Biochemist: Which surface of the target does the binder cover? The target is a tetratricopeptide repeat protein from Cyanophyceae, and the binder is a nanobody, numbered sequentially along its chain.

Target: ISLNNLAELYCSIGRYNEAEPLFQQALELRKRLLGDNHHNVATSLNNLALLYCSTKRYSEAKLLFEEALAICERTLGIGHPNTMRVRHNFAWFLREAYR

Starting nanobody: EVQLVESGGGVVQPGRSLRLSCAASGFTISFSFMHWVRQAPGKGLEWIGNIYMDGSWAYNPSLKSLVTISRDDSTNTLYLQMNSLRAEDTAIYYCAKGRRFLFSSSFLEFIEYWGKGTLVTVSS

Structure prediction before any mutation:
Amino acid sequence: ISLNNLAELYCSIGRYNEAEPLFQQALELRKRLLGDNHHNVATSLNNLALLYCSTKRYSEAKLLFEEALAICERTLGIGHPNTMRVRHNFAWFLREAYR
Amino acid sequence: EVQLVESGGGVVQPGRSLRLSCAASGFTISFSFMHWVRQAPGKGLEWIGNIYMDGSWAYNPSLKSLVTISRDDSTNTLYLQMNSLRAEDTAIYYCAKGRRFLFSSSFLEFIEYWGKGTLVTVSS
Repeated sequence: ISLNNLAELYCSIGRYNEAEPLFQQALELRKRLLGDNHHNVATSLNNLALLYCSTKRYSEAKLLFEEALAICERTLGIGHPNTMRVRHNFAWFLREAYR
Repeated sequence: EVQLVESGGGVVQPGRSLRLSCAASGFTISFSFMHWVRQAPGKGLEWIGNIYMDGSWAYNPSLKSLVTISRDDSTNTLYLQMNSLRAEDTAIYYCAKGRRFLFSSSFLEFIEYWGKGTLVTVSS
């Protein structure tokens, strides 16, 4: 949580280079502690994908959104609030990336 | 500075409709996860619904009132349309900005800024 908060702060002030390793670190830590298919891993994937959208790394963001959505649907179900959030973030991304 | 200013509240008769507005400044509403929340006199906070970055929206299925949430990206304004208002809909209505990034499960942990609120009183 604290790594995500610091990364979010850096993103809010445009310091994407400082935010990226924090999101990556959060992702790696969650994979080690919780396993690759845990819904909190999907949270970290979604957050890194949003960063990559902000820095126009669209092909990387797409892969992360796809993985995040798959994990959320599998672990939480289609109607879960976090699954809905990831699905709609991905839909927004597709419009942004392919305008 | 982030600001959220609600308007459109007031006294309204049961059965009528009301549209609340929330003017946002200091951030882009279309790149944000936004909520409407209310608090009836003597009660806790009740989530009304949210609007996602792609413009689709969801509402609290336990609400009996007919609500819709929309936004106007050109004016950076969020809307709550409420129909068939009842006395139980009397409350202070808040616009709220959620964090763009996902965190843990609590809905309140997702809210980073609150508006000042607008009072809606439904009485005959």

Structural biologist: It covers a face built from several helices, mixing charged, polar and hydrophobic side chains. Every structure here, and every gain, loss or tie, is a computational estimate rather than a measurement. Each step is compared with the incumbent, the best design so far.

Biochemist: The binder's F33, in CDR1, rests against target R85. Tell me what F33E does to predicted affinity.

Structural biologist: Raises it, and the edit is kept. E33 still lies against R85 and adds a salt bridge, the likely benefit. Binder F110 also reaches R85, while the backbones of binder R99 and R100 lose their hydrogen bonds to it.

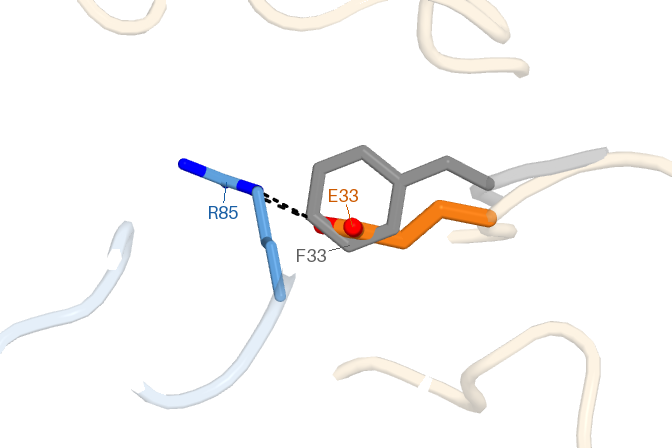
F33E beside target R85, with the old side chain gray, the new one orange and target residues blue. Only one of the repeated predictions is pictured each time, with dashes for its possible hydrogen bonds; a bond that most other predictions lack is treated as absent in the text.

Biochemist: Binder S56, in CDR2, only grazes target H88. Which direction does modelled binding move with S56E?

Structural biologist: Upward, so E56 joins the incumbent. Glutamate settles against H88, probably because its longer side chain spans the gap better.

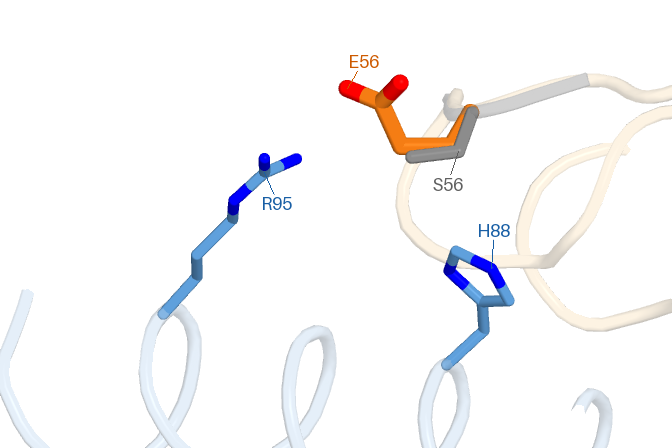
S56E with target H88 and R95.

Biochemist: Binder Y52, in CDR2, lies across target M84, R85 and H88. Is predicted binding impaired by Y52F?

Structural biologist: Yes, severely. Phenylalanine touches the same residues, so the local contacts don't explain it. The missing hydroxyl may affect how the binder sits, since its R100 also loses a hydrogen bond to target S54.

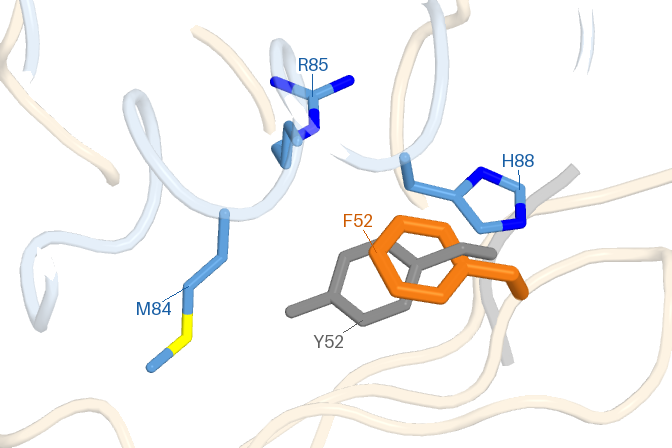
Y52F with target M84, R85 and H88.

Biochemist: Next door, binder M53 contacts target N89 and W92. Tell me what M53S does to expected affinity.

Structural biologist: Lowers it sharply, and no reliable bound arrangement emerges. Serine is presumably too short and polar to replace methionine against the tryptophan ring.

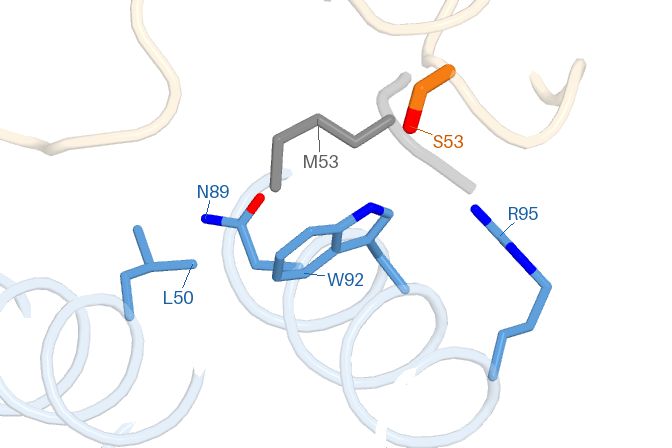
M53S with target L50, N89, W92 and R95.

Biochemist: In CDR3, binder R99 forms a salt bridge with target E8. Which way does computed binding move with R99L?

Structural biologist: Downward. Leucine finds no lasting contact with the target, so the charge pair is apparently lost with nothing in return.

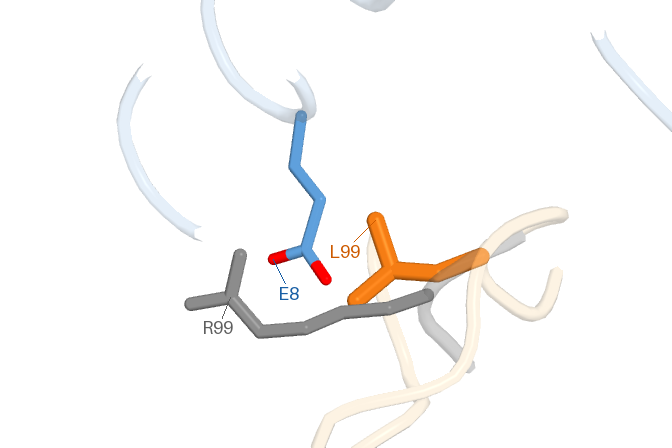
R99L with target E8.

Biochemist: Back to binder M53, against target N89 and W92. Is modelled binding impaired by M53F?

Structural biologist: Yes, though less than with serine. Phenylalanine keeps both partners, so the contacts alone give no reason. Perhaps flexible methionine fits where a rigid ring sits awkwardly.

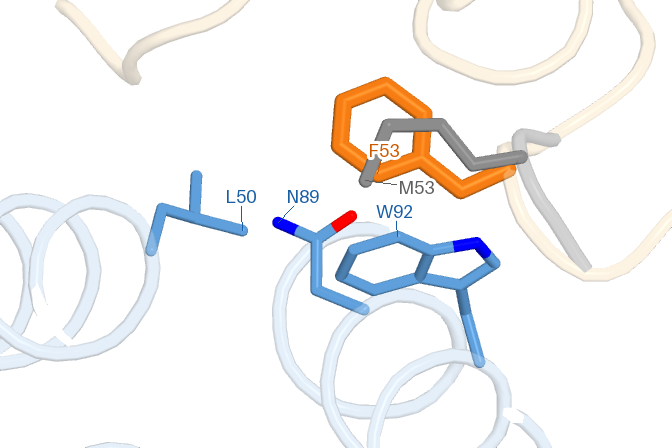
M53F with target L50, N89 and W92.

Biochemist: Tell me what Y52N does to predicted affinity, replacing the binder's ring over target M84, R85 and H88.

Structural biologist: Lowers it greatly, leaving the binder's placement uncertain. A small amide probably cannot cover the surface that tyrosine does.

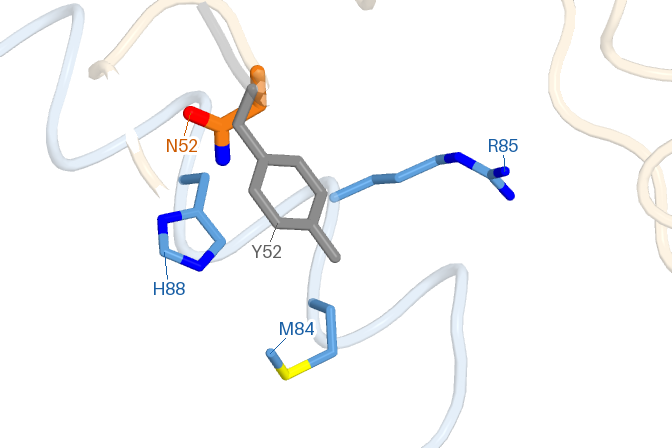
Y52N laid onto the earlier design's pose, with target M84, R85 and H88.

Biochemist: Binder F101, in CDR3, nestles among target E8, C11, F23, N47 and L50. Where does expected binding go with F101N?

Structural biologist: Steeply downward. Asparagine retains only E8 and the binder shifts, its M53 leaving target N89 and its L102 leaving target T43. That suggests the ring anchors the loop in a partly hydrophobic pocket.

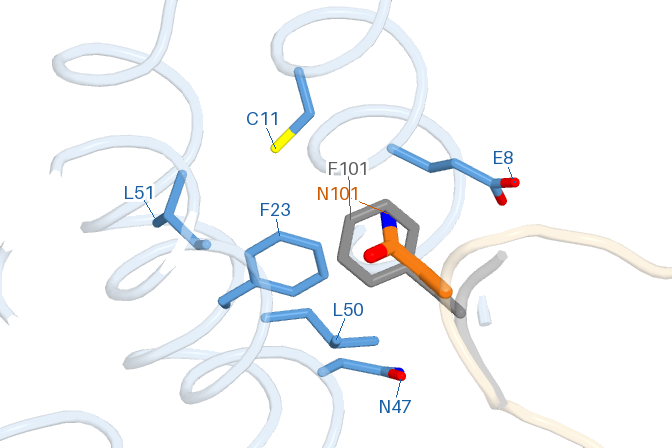
F101N with target E8, C11, F23, N47, L50 and L51.

Biochemist: Is computed binding impaired by Y52D, which puts an acid where the binder's tyrosine meets target M84, R85 and H88?

Structural biologist: Yes, badly, and there is no dependable model of the complex. Any attraction to R85 seems unable to make up for losing tyrosine.

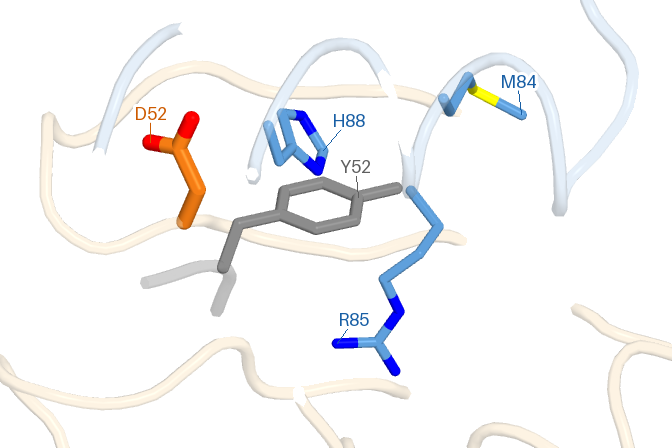
Y52D with target M84, R85 and H88.

Biochemist: Binder D54, in CDR2, hydrogen-bonds to target H88, touches A91 and W92, and has a backbone hydrogen bond with R95. Tell me what D54K does to modelled affinity.

Structural biologist: Lowers it drastically, with no trustworthy docking. Lysine likely disrupts the hydrogen bonding and brings positive charge too near the target's R95.

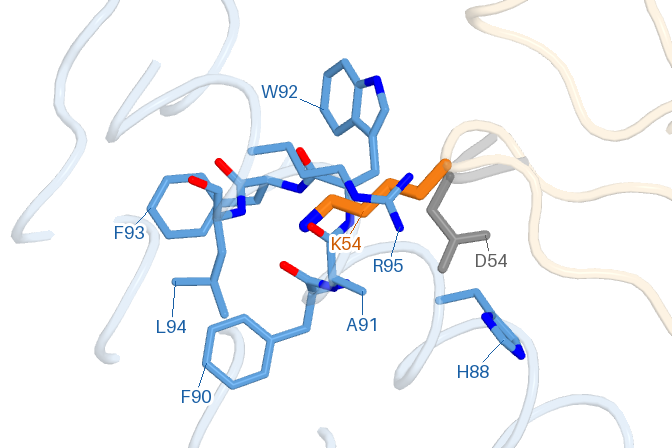
D54K laid onto the earlier design's pose, with target residues including H88, A91, W92 and R95.

Biochemist: Which direction does predicted binding move with Y52R, at the binder's contact with target M84, R85 and H88?

Structural biologist: Far downward, and the binder cannot be placed reliably. Repulsion from R85 may contribute, but every replacement tried fares poorly, suggesting a need for both ring and hydroxyl.

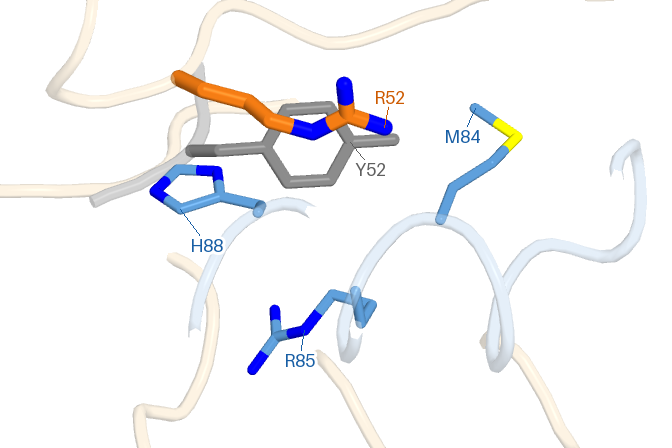
Y52R with target M84, R85 and H88.

Biochemist: Binder R100, in CDR3, hydrogen-bonds to target S54. Is expected binding impaired by R100D?

Structural biologist: Yes, heavily. Aspartate merely brushes target L50, and the binder moves. A short, charged group is probably ill suited to the hydrophobic surface nearby.

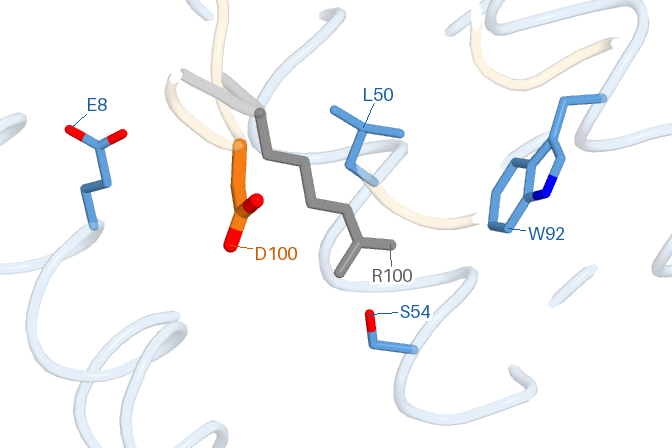
R100D with target E8, L50, S54 and W92.

Biochemist: The incumbent's E33 has that salt bridge to target R85. Tell me what E33Y does to computed affinity.

Structural biologist: Lowers it a great deal, and the bound geometry becomes uncertain. Glutamate outperforms both aromatic residues here, which points to charge pairing as its advantage.

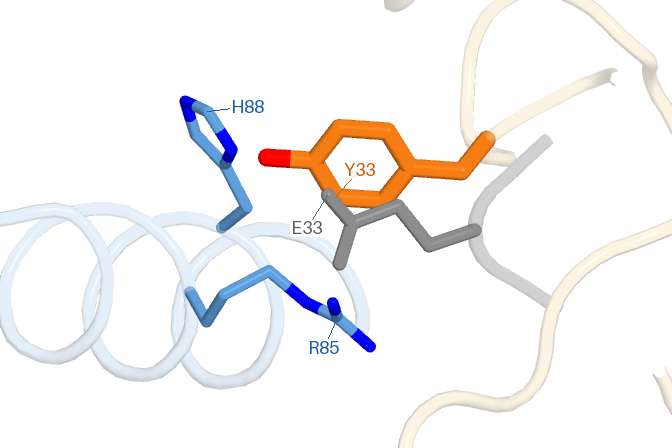
E33Y with target R85 and H88.

Biochemist: Binder F103, in CDR3, skims target N4, N5, E8, T43 and N82. Which way does modelled binding move with F103R?

Structural biologist: Upward, making a new incumbent. Arginine hydrogen-bonds to N5 and forms a salt bridge with E8, while binder R99 loses its own bridge to E8. This polar patch seems to suit a positive hydrogen-bond donor better than a loosely held ring.

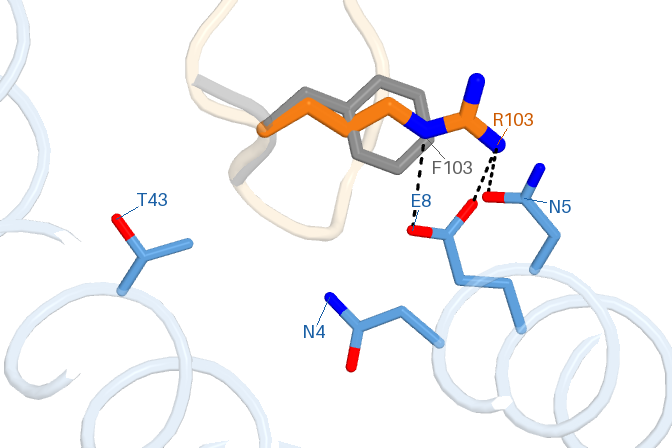
F103R with target N4, N5, E8 and T43.

Biochemist: Is predicted binding impaired by F101D, where the binder's ring sits among target E8, C11, F23, N47 and L50?

Structural biologist: Yes, impaired. Aspartate keeps E8 and N47 and hydrogen-bonds to target N4, while binder R103 gains a backbone hydrogen bond with target N82. Losing the hydrophobic contacts and placing an acid beside E8 probably outweigh those additions.

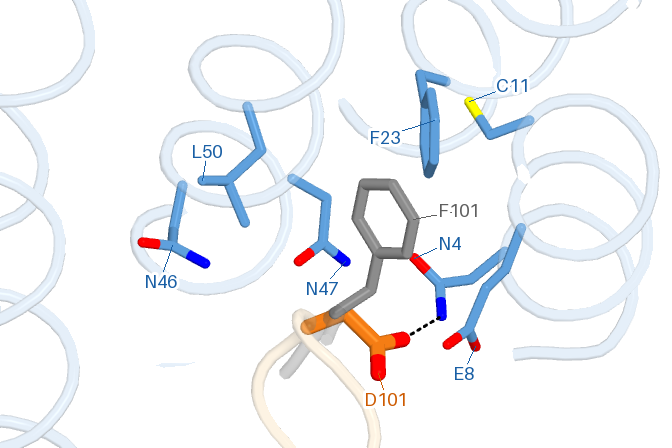
F101D with target N4, E8, C11, F23, N46, N47 and L50.

Biochemist: Binder F31, in CDR1, leans on target W92. Tell me what F31Y does to expected affinity.

Structural biologist: Leaves it about unchanged, so the incumbent keeps F31. Tyrosine also rests on W92, and its hydroxyl appears to add little.

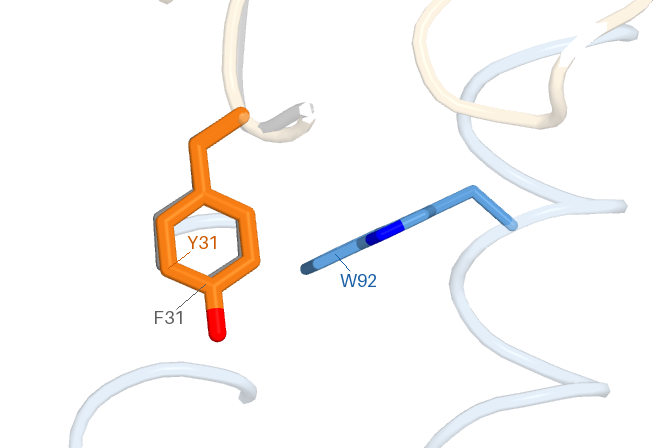
F31Y with target W92.

Biochemist: Consider binder F101 again, against target E8, C11, F23, N47 and L50. Where does computed binding go with F101L?

Structural biologist: Downward. Leucine keeps those partners except C11. It is hydrophobic too, but presumably fills the pocket less completely.

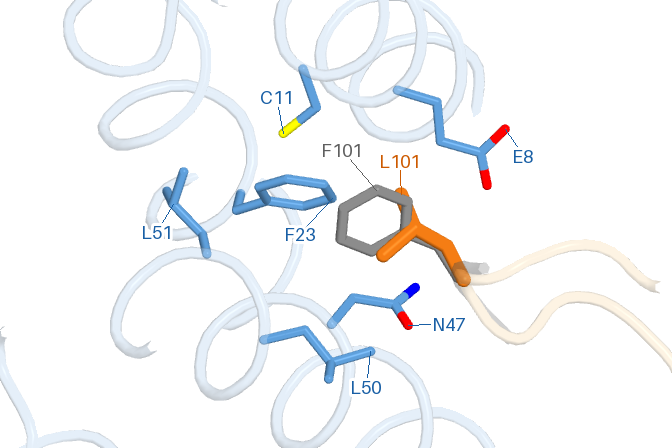
F101L with target E8, C11, F23, N47, L50 and L51.

Biochemist: Binder R100 still has its hydrogen bond to target S54. Is modelled binding impaired by R100F?

Structural biologist: Not at all; it's enhanced, and the edit is kept. Phenylalanine gives up that bond and lies against target L50 and W92. Covering those hydrophobic side chains likely repays the loss, which also fits aspartate's poor showing here.

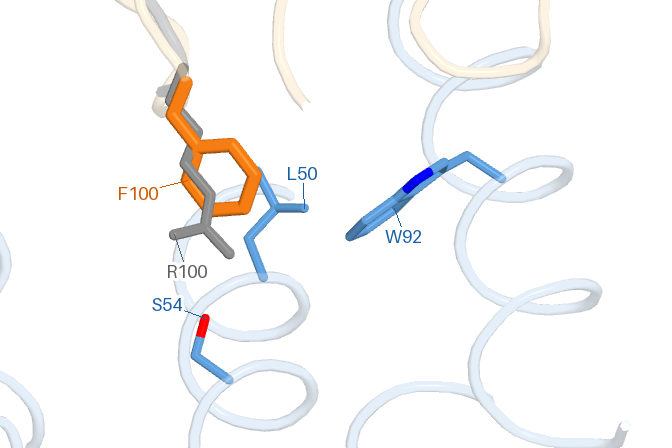
R100F with target L50, S54 and W92.

Biochemist: Which design comes out best overall?

Structural biologist: The one carrying F33E/S56E/R100F/F103R. It is predicted to bind far better than the start, with a confidently modelled interface.

Its sequence: EVQLVESGGGVVQPGRSLRLSCAASGFTISFSEMHWVRQAPGKGLEWIGNIYMDGEWAYNPSLKSLVTISRDDSTNTLYLQMNSLRAEDTAIYYCAKGRFFLRSSSFLEFIEYWGKGTLVTVSS

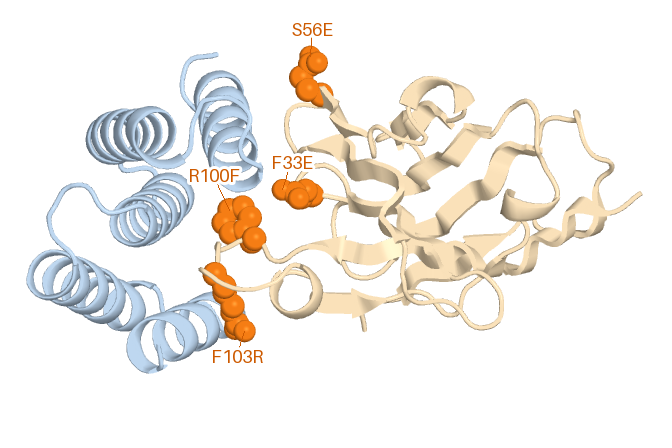
The whole final complex, target pale blue and binder pale orange, with side chains that differ from the start as orange spheres.

Biochemist: What does this target want from a binder?

Structural biologist: The predictions favor complementary charges on separate patches: glutamate at binder position 33 for target R85, and arginine at 103 for target E8 and N5. They favor phenylalanine at binder position 101, in the pocket by target C11, F23 and L50, and at 100, over target L50 and W92.

In the binder's CDR2, they favor Y52 across target M84, R85 and H88, flexible M53 against target W92, and D54 and E56 beside target H88. Binder position 31 accepts either phenylalanine or tyrosine.

They argue against replacing the binder's Y52, even with phenylalanine, shrinking F101, putting serine or a phenyl ring at 53, reversing the charge at 54, placing an acid at 100, or leaving target E8 or R85 without an oppositely charged partner.